# Side-chain replacements in a minibinder against a Bacillaceae dTTP/UTP pyrophosphatase

A phenylalanine on a β-strand marks the binding site on this target, a dTTP/UTP pyrophosphatase from Bacillaceae. Helices 2 and 3 of a 91-residue minibinder lie over that strand and the neighbouring loops. Every structure and binding effect described here comes from computation, not from measurement.

Target sequence: MNTFLLASSSPRRSEFLKQCHYQFFTQPSNVEETFDPTWENDTIVKELARRKAASVAANHPNAVVLGADTIVVHNGKHLGKPANVAEAKTMLMALSNSTHTVYTGVAILHGNKEHVFSDAAKVTFDELTPERLERYLQSGDSLDKAGAYGIQSFGAIFVSRIEGDFYTVAGLPLSKTAKALEKFHIYPNIG

Starting binder sequence: SLKEVKKAIGKLEELKELIEKLEKLLFSEENDIEAQMRVLNEIQDVTIDITSKIEYLKKRGNKYAKAIENELYALFDMLKALLQEFEAKNQ

Modelled complex:
């Protein structure tokens, strides 16, 4: 039996795998998340996903390890996690009434075998009024997410349109991930 | 904070108890597969929770984060060894 490990503390990624009845355990990853900002966006998320998976795989040579990384890109700029509420406000105002792209990279490692891919989706926001923005910022939802919002939480009320995979926006392209896991003999445990 | 450290330690103790419970179920003469799967699901949930708490402590530079992480590695090694032993006996 190949042990399946998630190298991520993201509750969304864990929730998705659990909802699909995967048997897995999580392990903390221990990586530097710096990258060359001149890289193509798909390269950035694939490299960071691979680093996270590799850091856990180093301690578990016989496990299948999944790592993932998500970035938000708007007008050619990478929007990271805001350092404070003021930065979160600036990011959300920049996304107001516009379309941005979310990239998610996934890396699956087992011994010397690896499979790395990415997916992208476009997200369009409605106009953010000052009142709606202040209520969202008071929720505390914005500080631990790239681009200062979460699609599965209160931030969903800002989103008028998604072009692509909702799960990519949320942090794990689930259909593509499930197909990739089959190459490592990891399947849902649905009885 | 010390409150978050105590929460993480409590989850490690819960994980250890669940691993011990799984051992008894896996090597019991009753072979209660539903109980085995239920405990595996509880272990899965606890590892998700512990991982999140460790990452939170690491981001805050908490001095206990590494010790807590090392304990998780040790408990996970116990779990792996248990599952490998069970599979070998049931080949």
């Amino acid at each position: 039996m190949n042990t399946f490990l998630l190298a991520s503390s993201s509750p969304r990624r864990s929730e998705f795998l659990k909802q699909c009845h995967y048997q897995f355990f999580t392990q903390p990853s221990n990586v530097e998340e710096t990258f060359d900002p001149t890289w193509e966006n798909d390269t950035i998320v694939k490299e960071l996903a691979r680093r996270k998976a590799a850091s856990v795989a180093a301690n578990h040579p016989n496990a299948v390890v999944l790592g993932a990384d998500t970035i938000v890109v708007h007008n050619g700029k990478h929007l990271g996690k805001p350092a404070n509420v003021a930065e979160a406000k600036t990011m959300l105002m920049a996304l107001s009434n516009s379309t941005h792209t979310v990239y998610t990279g996934v890396a699956i490692l087992h011994g010397n075998k690896e499979h790395v891919f990415s997916d992208a989706a476009k997200v369009t926001f409605d106009e953010l009024t000052p009142e709606r923005l202040e209520r969202y910022l008071q929720s505390g939802d914005s500080l631990d997410k790239a681009g200062a919002y979460g699609i599965q939480s209160f931030g969903a009320i800002f989103v008028s349109r998604i072009e692509g995979d909702f799960y990519t926006v949320a942090g794990l392209p689930l259909s593509k991930t499930a197909k990739a896991l089959e190459k490592f003999h990891i399947y849902p445990n649905i009885g | 904070s010390l409150k978050e450290v105590k929460k993480a330690i409590g989850k490690l103790e819960e994980l250890k108890e669940l691993i011990e419970k799984l051992e008894k179920l896996l090597f019991s003469e009753e072979n209660d597969i539903e109980a085995q799967m239920r405990v595996l699901n509880e272990i899965q949930d606890v590892t998700i929770d512990i991982t999140s708490k460790i990452e939170y402590l690491k981001k805050r530079g908490n001095k206990y984060a590494k010790a807590i992480e090392n304990e998780l590695y040790a408990l996970f090694d116990m779990l792996k060894a248990l599952l490998q032993e069970f599979e070998a006996k049931n080949q």

Each mutant is made from, and compared with, the reference, meaning the best design up to that point. All replacements are in the binder, and they are carried forward only when a mutant becomes the reference.

## 1. D45A/E55L/E87I

On helix 2, D45 forms a salt bridge with target K18, while E55 touches target S9 and P28 and hydrogen-bonds to the S29 backbone. On helix 3, E87 bonds to the backbone of target M1. Replacing all three is predicted to weaken binding. No reliable pose emerges, so the loss of polar contacts is only a plausible cause.

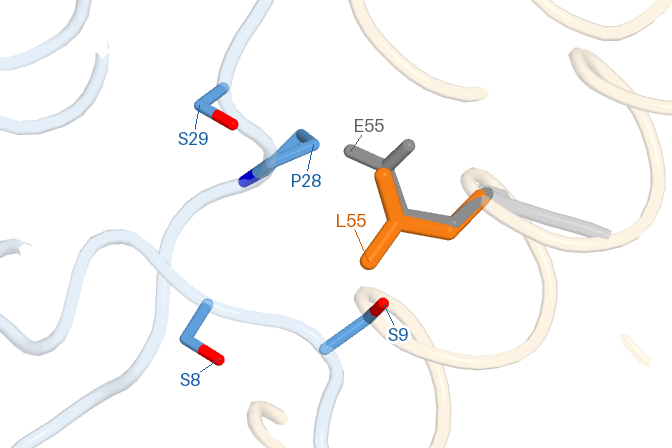
E55L overlaid on the reference pose near target S9, P28 and S29, with the old side chain gray, the new one orange and target residues blue. In every panel, a dashed line is a polar contact in that particular model; the discussion ignores those that don't recur across predictions.

## 2. K80Y

K80, on helix 3, only grazes target T3, N59 and H60. The tyrosine mutant is predicted to bind far better and becomes the reference. Y80 rests against target H60 and P61 and hydrogen-bonds to the N62 backbone, while binder Q84 also engages N62. The ring probably offers this loop a broader packing surface than a flexible lysine does.

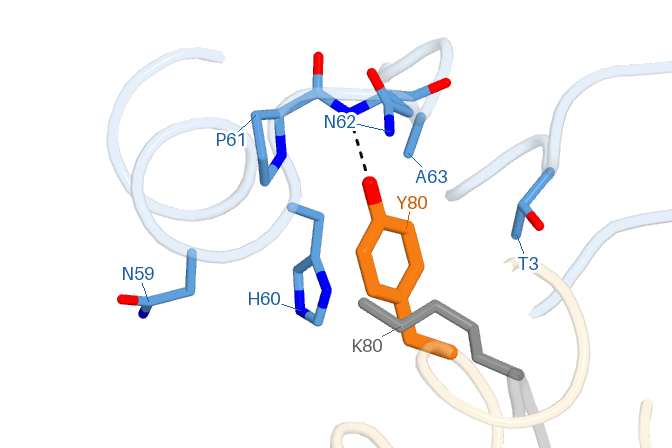
K80Y beside target H60, P61 and N62.

## 3. I43E/I48K/E55Q

Along helix 2, I43 contacts target F25, I48 meets target S14 and F24, and E55 hydrogen-bonds to target S9. Predicted binding is much worse, and the mutant cannot be placed with confidence. Putting charges at two hydrophobic contacts is a likely cause, although the replacements are not tested separately.

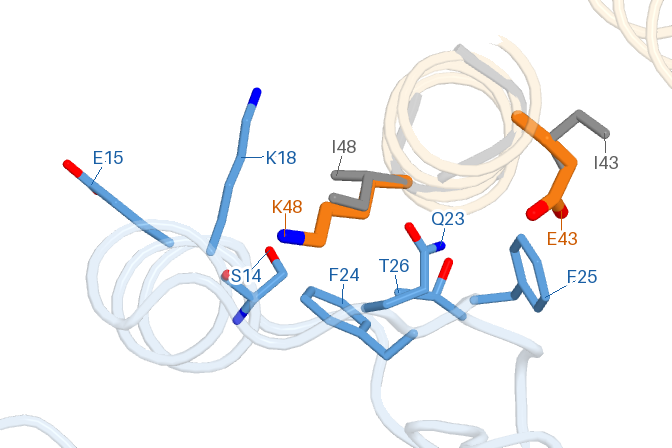
I48K and I43E overlaid on the reference pose near target S14, K18, F24 and F25.

## 4. F76L/L79S

On helix 3, F76 lies along target F25, T26 and Q27, and L79 also touches F25. This pair of replacements is predicted to weaken binding greatly. There is no dependable pose to inspect, but the smaller side chains may leave the strand poorly covered.

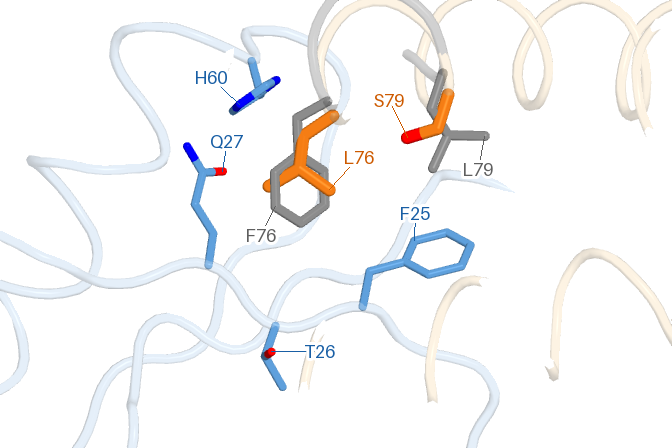
F76L/L79S overlaid on the reference pose near target F25, T26, Q27 and H60.

## 5. L72D/Y73L

Both helix 3 residues contact target P28; Y73 also touches target Q27 and hydrogen-bonds to N30 and the P28 backbone. The mutant is predicted to bind far better and is the new reference. D72 hydrogen-bonds to target Q27, which L73 only brushes, and binder E87 gains contacts with target N2 and T3. A carboxylate suits the glutamine amide, but either replacement could account for the gain.

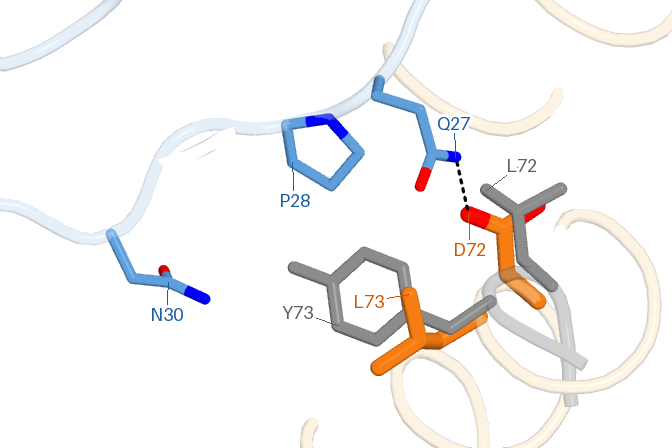
L72D/Y73L with target Q27, P28 and N30.

## 6. D45N/E55D/E69Y

D45 pairs with target K18, E55 touches target S9, and E69, on helix 3, contacts target P28 and hydrogen-bonds to N30. Together the replacements are predicted to strengthen binding, and all three enter the reference. N45 hydrogen-bonds to K18, D55 stays against S9, and Y69 lies on P28 and N30. Aromatic rings pack well against proline, which may contribute.

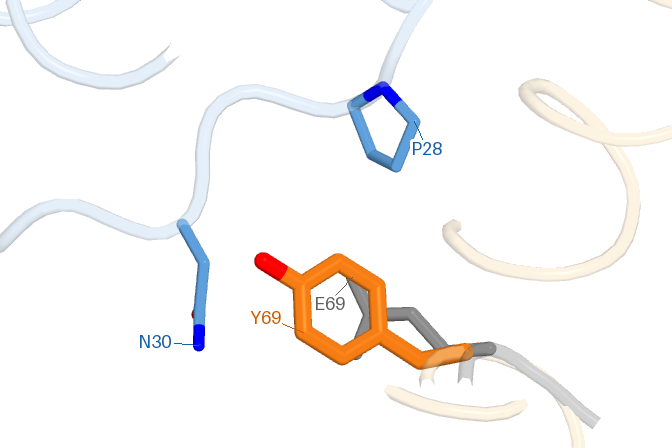
E69Y next to target P28 and N30.

## 7. N45D

N45 hydrogen-bonds to target K18. Restoring aspartate leaves predicted binding about the same, so N45 stays. The salt bridge returns without evident benefit, suggesting that the preceding gain owes little to this position.

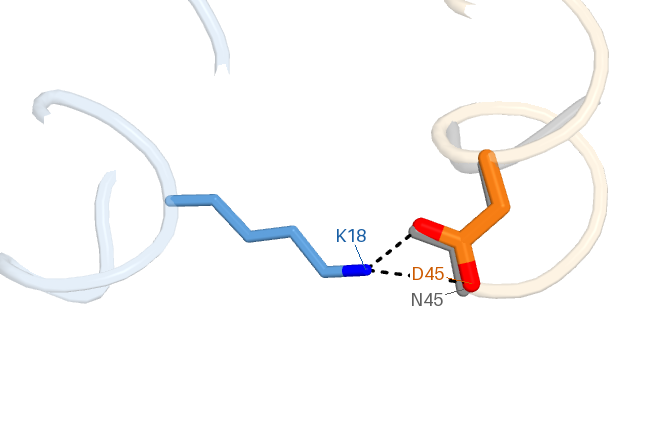
N45D facing target K18.

## 8. N45S

Serine shortens the same partner of target K18. No appreciable change in binding is predicted. S45 keeps the hydrogen bond, so several small polar residues appear to serve equally here.

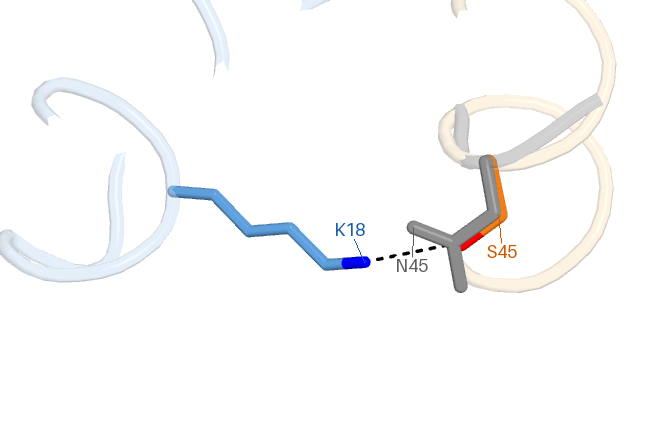
N45S facing target K18.

## 9. F76H

F76 now sits among target L5, F25, Q27 and H60. With histidine, the design is predicted to bind far worse. H76 still touches Q27 and bonds to the target T26 backbone, but loses the other three partners, and binder Y80 lets go of target P61 and N62. A smaller, polar ring seems ill suited to this partly hydrophobic patch.

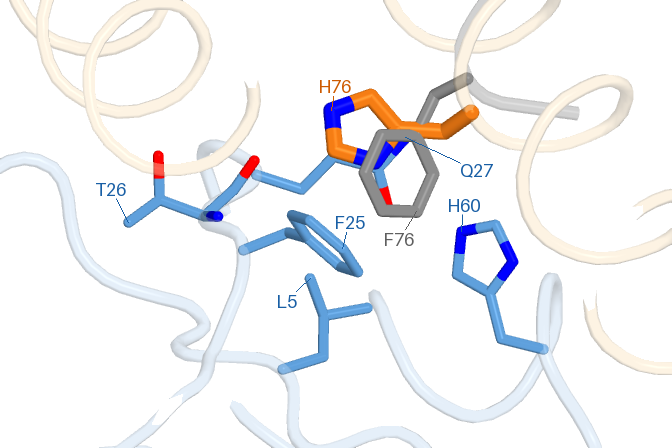
F76H among target L5, F25, T26, Q27 and H60.

## 10. Y69T/L83W/Q84T

Along helix 3, Y69 covers target P28 and N30, L83 touches target F25, and Q84 hydrogen-bonds to target N62. The combination is predicted to weaken binding severely and gives no trustworthy pose. Lost packing at binder position 69, crowding at 83 or a lost bond at 84 could each contribute.

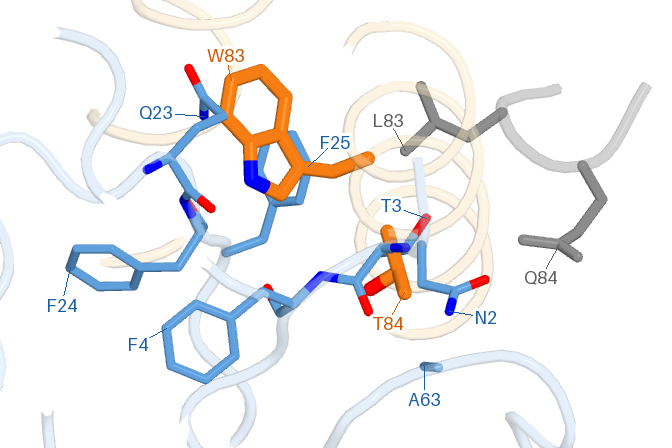
L83W and Q84T overlaid on the reference pose near target T3, F25 and A63.

## 11. E87H

E87 makes only glancing contact with target M1, N2 and T3. The mutant is predicted to bind about as well as the reference. H87 packs against M1 and N2 and hydrogen-bonds to T3 and the M1 backbone, while binder Y69 and L79 each lose a contact. The target's terminus may be too mobile to offer much.

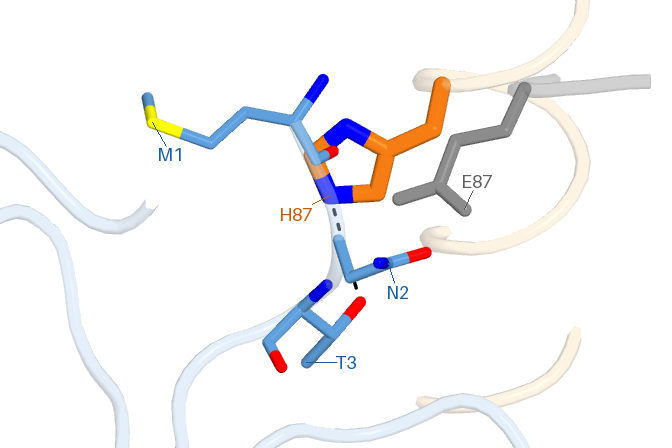
E87H beside target M1, N2 and T3.

## 12. Q44M/Y80L

Q44, on helix 2, hydrogen-bonds to the backbone of target Y22 and F24, and Y80 engages target H60, P61 and N62. Predicted binding is essentially unchanged, and the reference stands. M44 lies along target Q23, F24 and F25, while L80 keeps contact with H60. New packing may offset the lost hydrogen bonds, although one replacement could be masking the other.

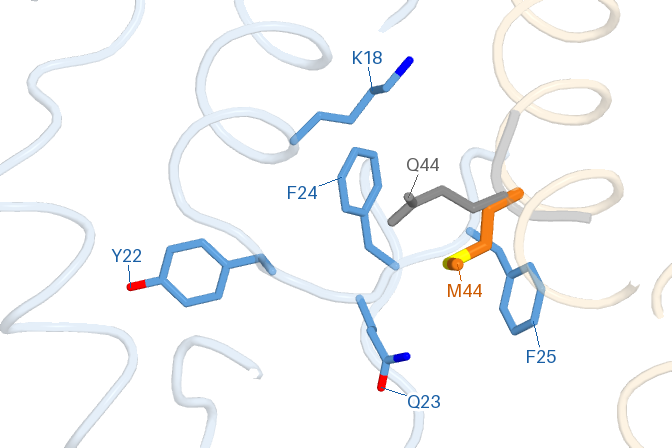
Q44M alongside target Y22, Q23, F24 and F25.

## 13. K59V

Binder K59, on helix 2, lies near another positive charge, target K81. Valine is predicted to make little difference to binding. V59 has no persistent target contact, and any repulsion it removes is probably weak.

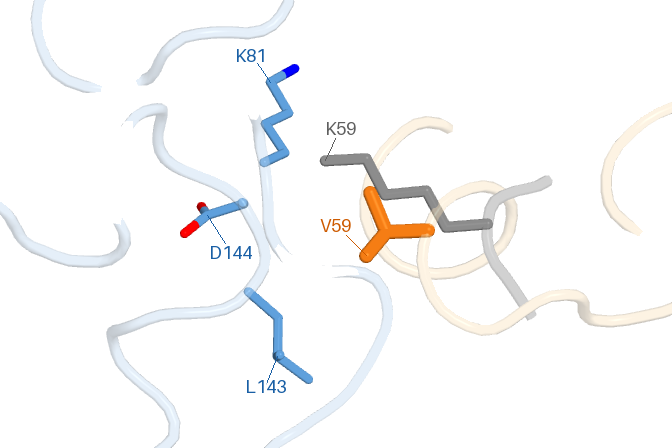
K59V near target K81, L143 and D144.

## 14. Q44N/T51S/Y80K

Q44 bonds to the backbone of target Y22 and F24, and Y80 lies on the target's H60 loop. T51, on helix 2, touches target S9, T26 and P28 and bonds to the T26 backbone. The mutant is predicted to bind much worse. N44 loses the Y22 bond, S51 loses S9, and K80 makes only a hydrogen bond to H60. Mutant 2 suggests that the return to lysine explains at least part of the loss.

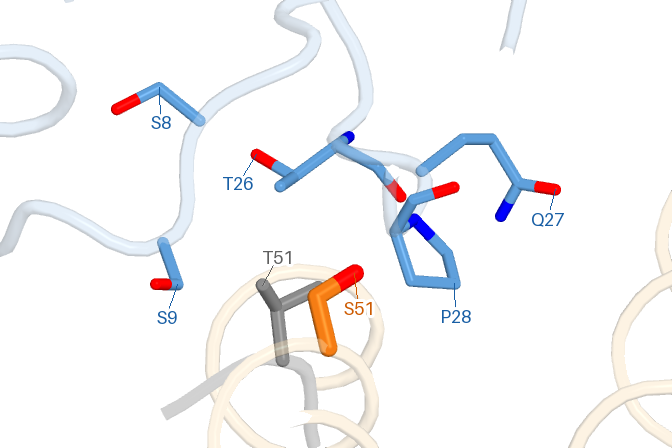
T51S with target S9, T26 and P28.

## 15. T47I

T47, on helix 2, rests on target F25 and T26 and hydrogen-bonds to the T26 backbone. Isoleucine is predicted to weaken binding. I47 keeps both packing partners but cannot form the bond, which points to a role for the hydroxyl.

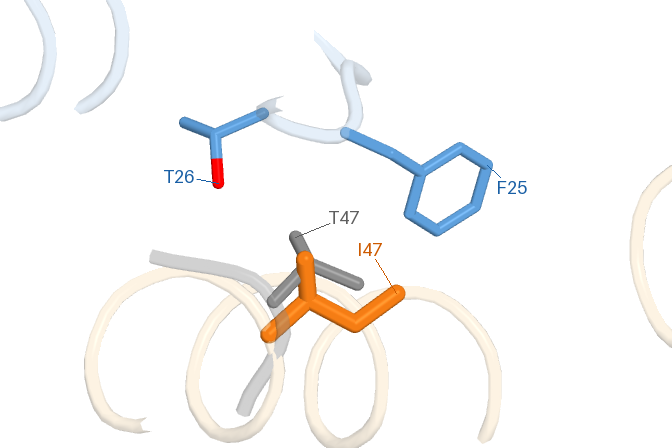
T47I against target F25 and T26.

## 16. F76W

Tryptophan enlarges the ring that contacts target L5, F25, Q27 and H60. This mutant is predicted to bind worse. W76 gains target T3 and a hydrogen bond to H60 but leaves Q27, while binder L40, T47 and Y69 each lose some packing. The extra bulk may shift the helices on the strand.

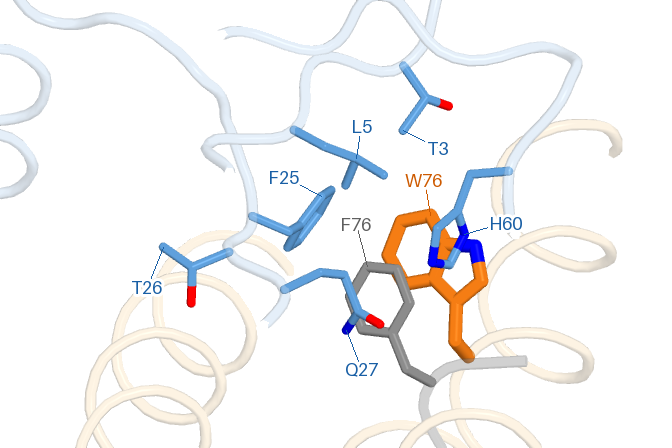
F76W among target T3, L5, F25, Q27 and H60.

## 17. Y69K

Y69 lies over target P28 and N30. Lysine is predicted to weaken binding sharply. K69 touches the same residues, so the local contacts alone do not explain the result. Binder L40, Q44 and T47 lose contacts farther along the site, suggesting that the ring helps to seat the whole binder.

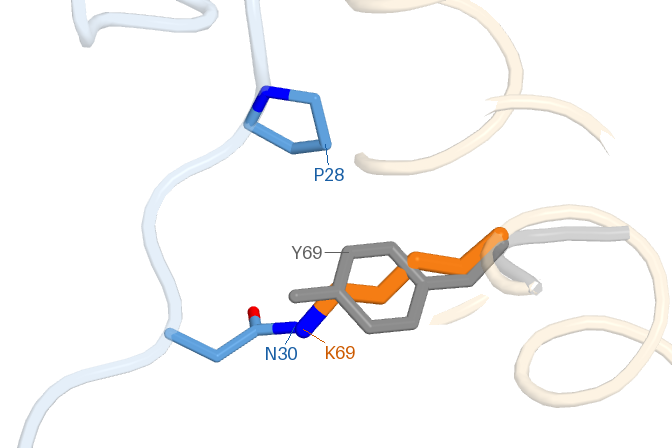
Y69K next to target P28 and N30.

## 18. N45G/L79I

N45 hydrogen-bonds to target K18, and L79 touches target F25. The double mutant is predicted to bind far worse. Neither new residue holds a stable target contact. Glycine may also destabilize helix 2, and β-branched isoleucine may fit less well than leucine, but their shares cannot be separated.

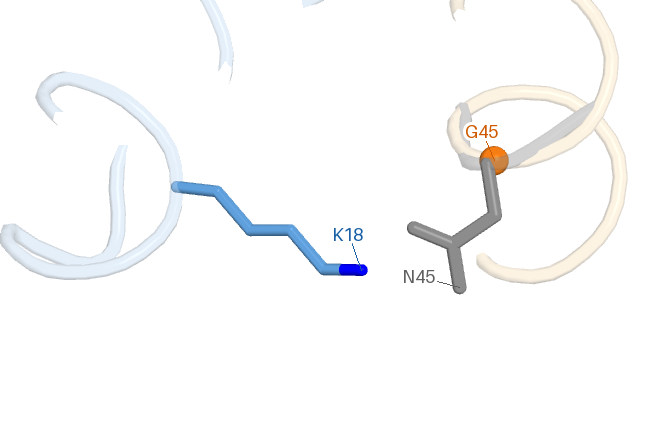
N45G facing target K18.

## The best design

Mutant 6 ranks highest and is predicted to bind far better than the starting design. It carries D45N/E55D/E69Y/L72D/Y73L/K80Y.

Final binder sequence: SLKEVKKAIGKLEELKELIEKLEKLLFSEENDIEAQMRVLNEIQNVTIDITSKIDYLKKRGNKYAKAIYNEDLALFDMLYALLQEFEAKNQ

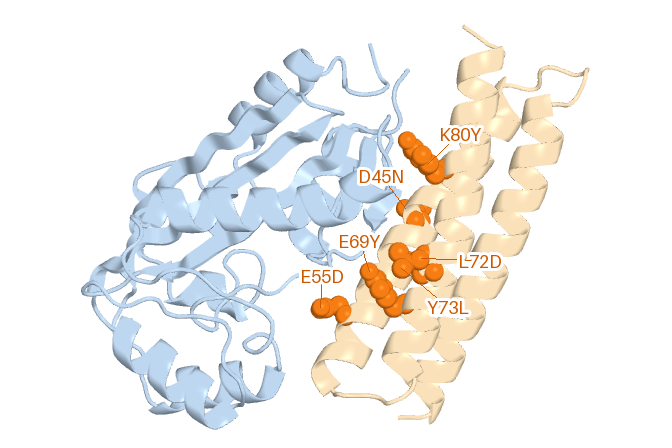
The final complex, with the target pale blue, the binder pale orange and the side chains that differ from the start as orange spheres.

## What this target wants from a binder

The predictions favor a hydrophobic cluster around target F25, supplied by binder L40, I43, F76, L79 and L83. At position 76, phenylalanine is preferred to both polar histidine and bulky tryptophan. Alongside the cluster, binder I48 covers target F24, and T47 and T51 hydrogen-bond to the target T26 backbone, with the clearer evidence for the T47 hydroxyl.

On the flanking loops, the predictions favor binder Y69 over target P28 and Y80 over target H60 and P61, although L80 is tolerated together with M44. Binder D72 and L73 are favored as a pair beside target Q27. There is latitude at binder position 45, which accepts asparagine, aspartate or serine, and K59V and E87H are about neutral.

Lysine at binder position 69 or 80 is best avoided. Combined mutants also argue, less directly, against charges at 43 and 48, smaller side chains at 76 and 79, and alanine or glycine at 45.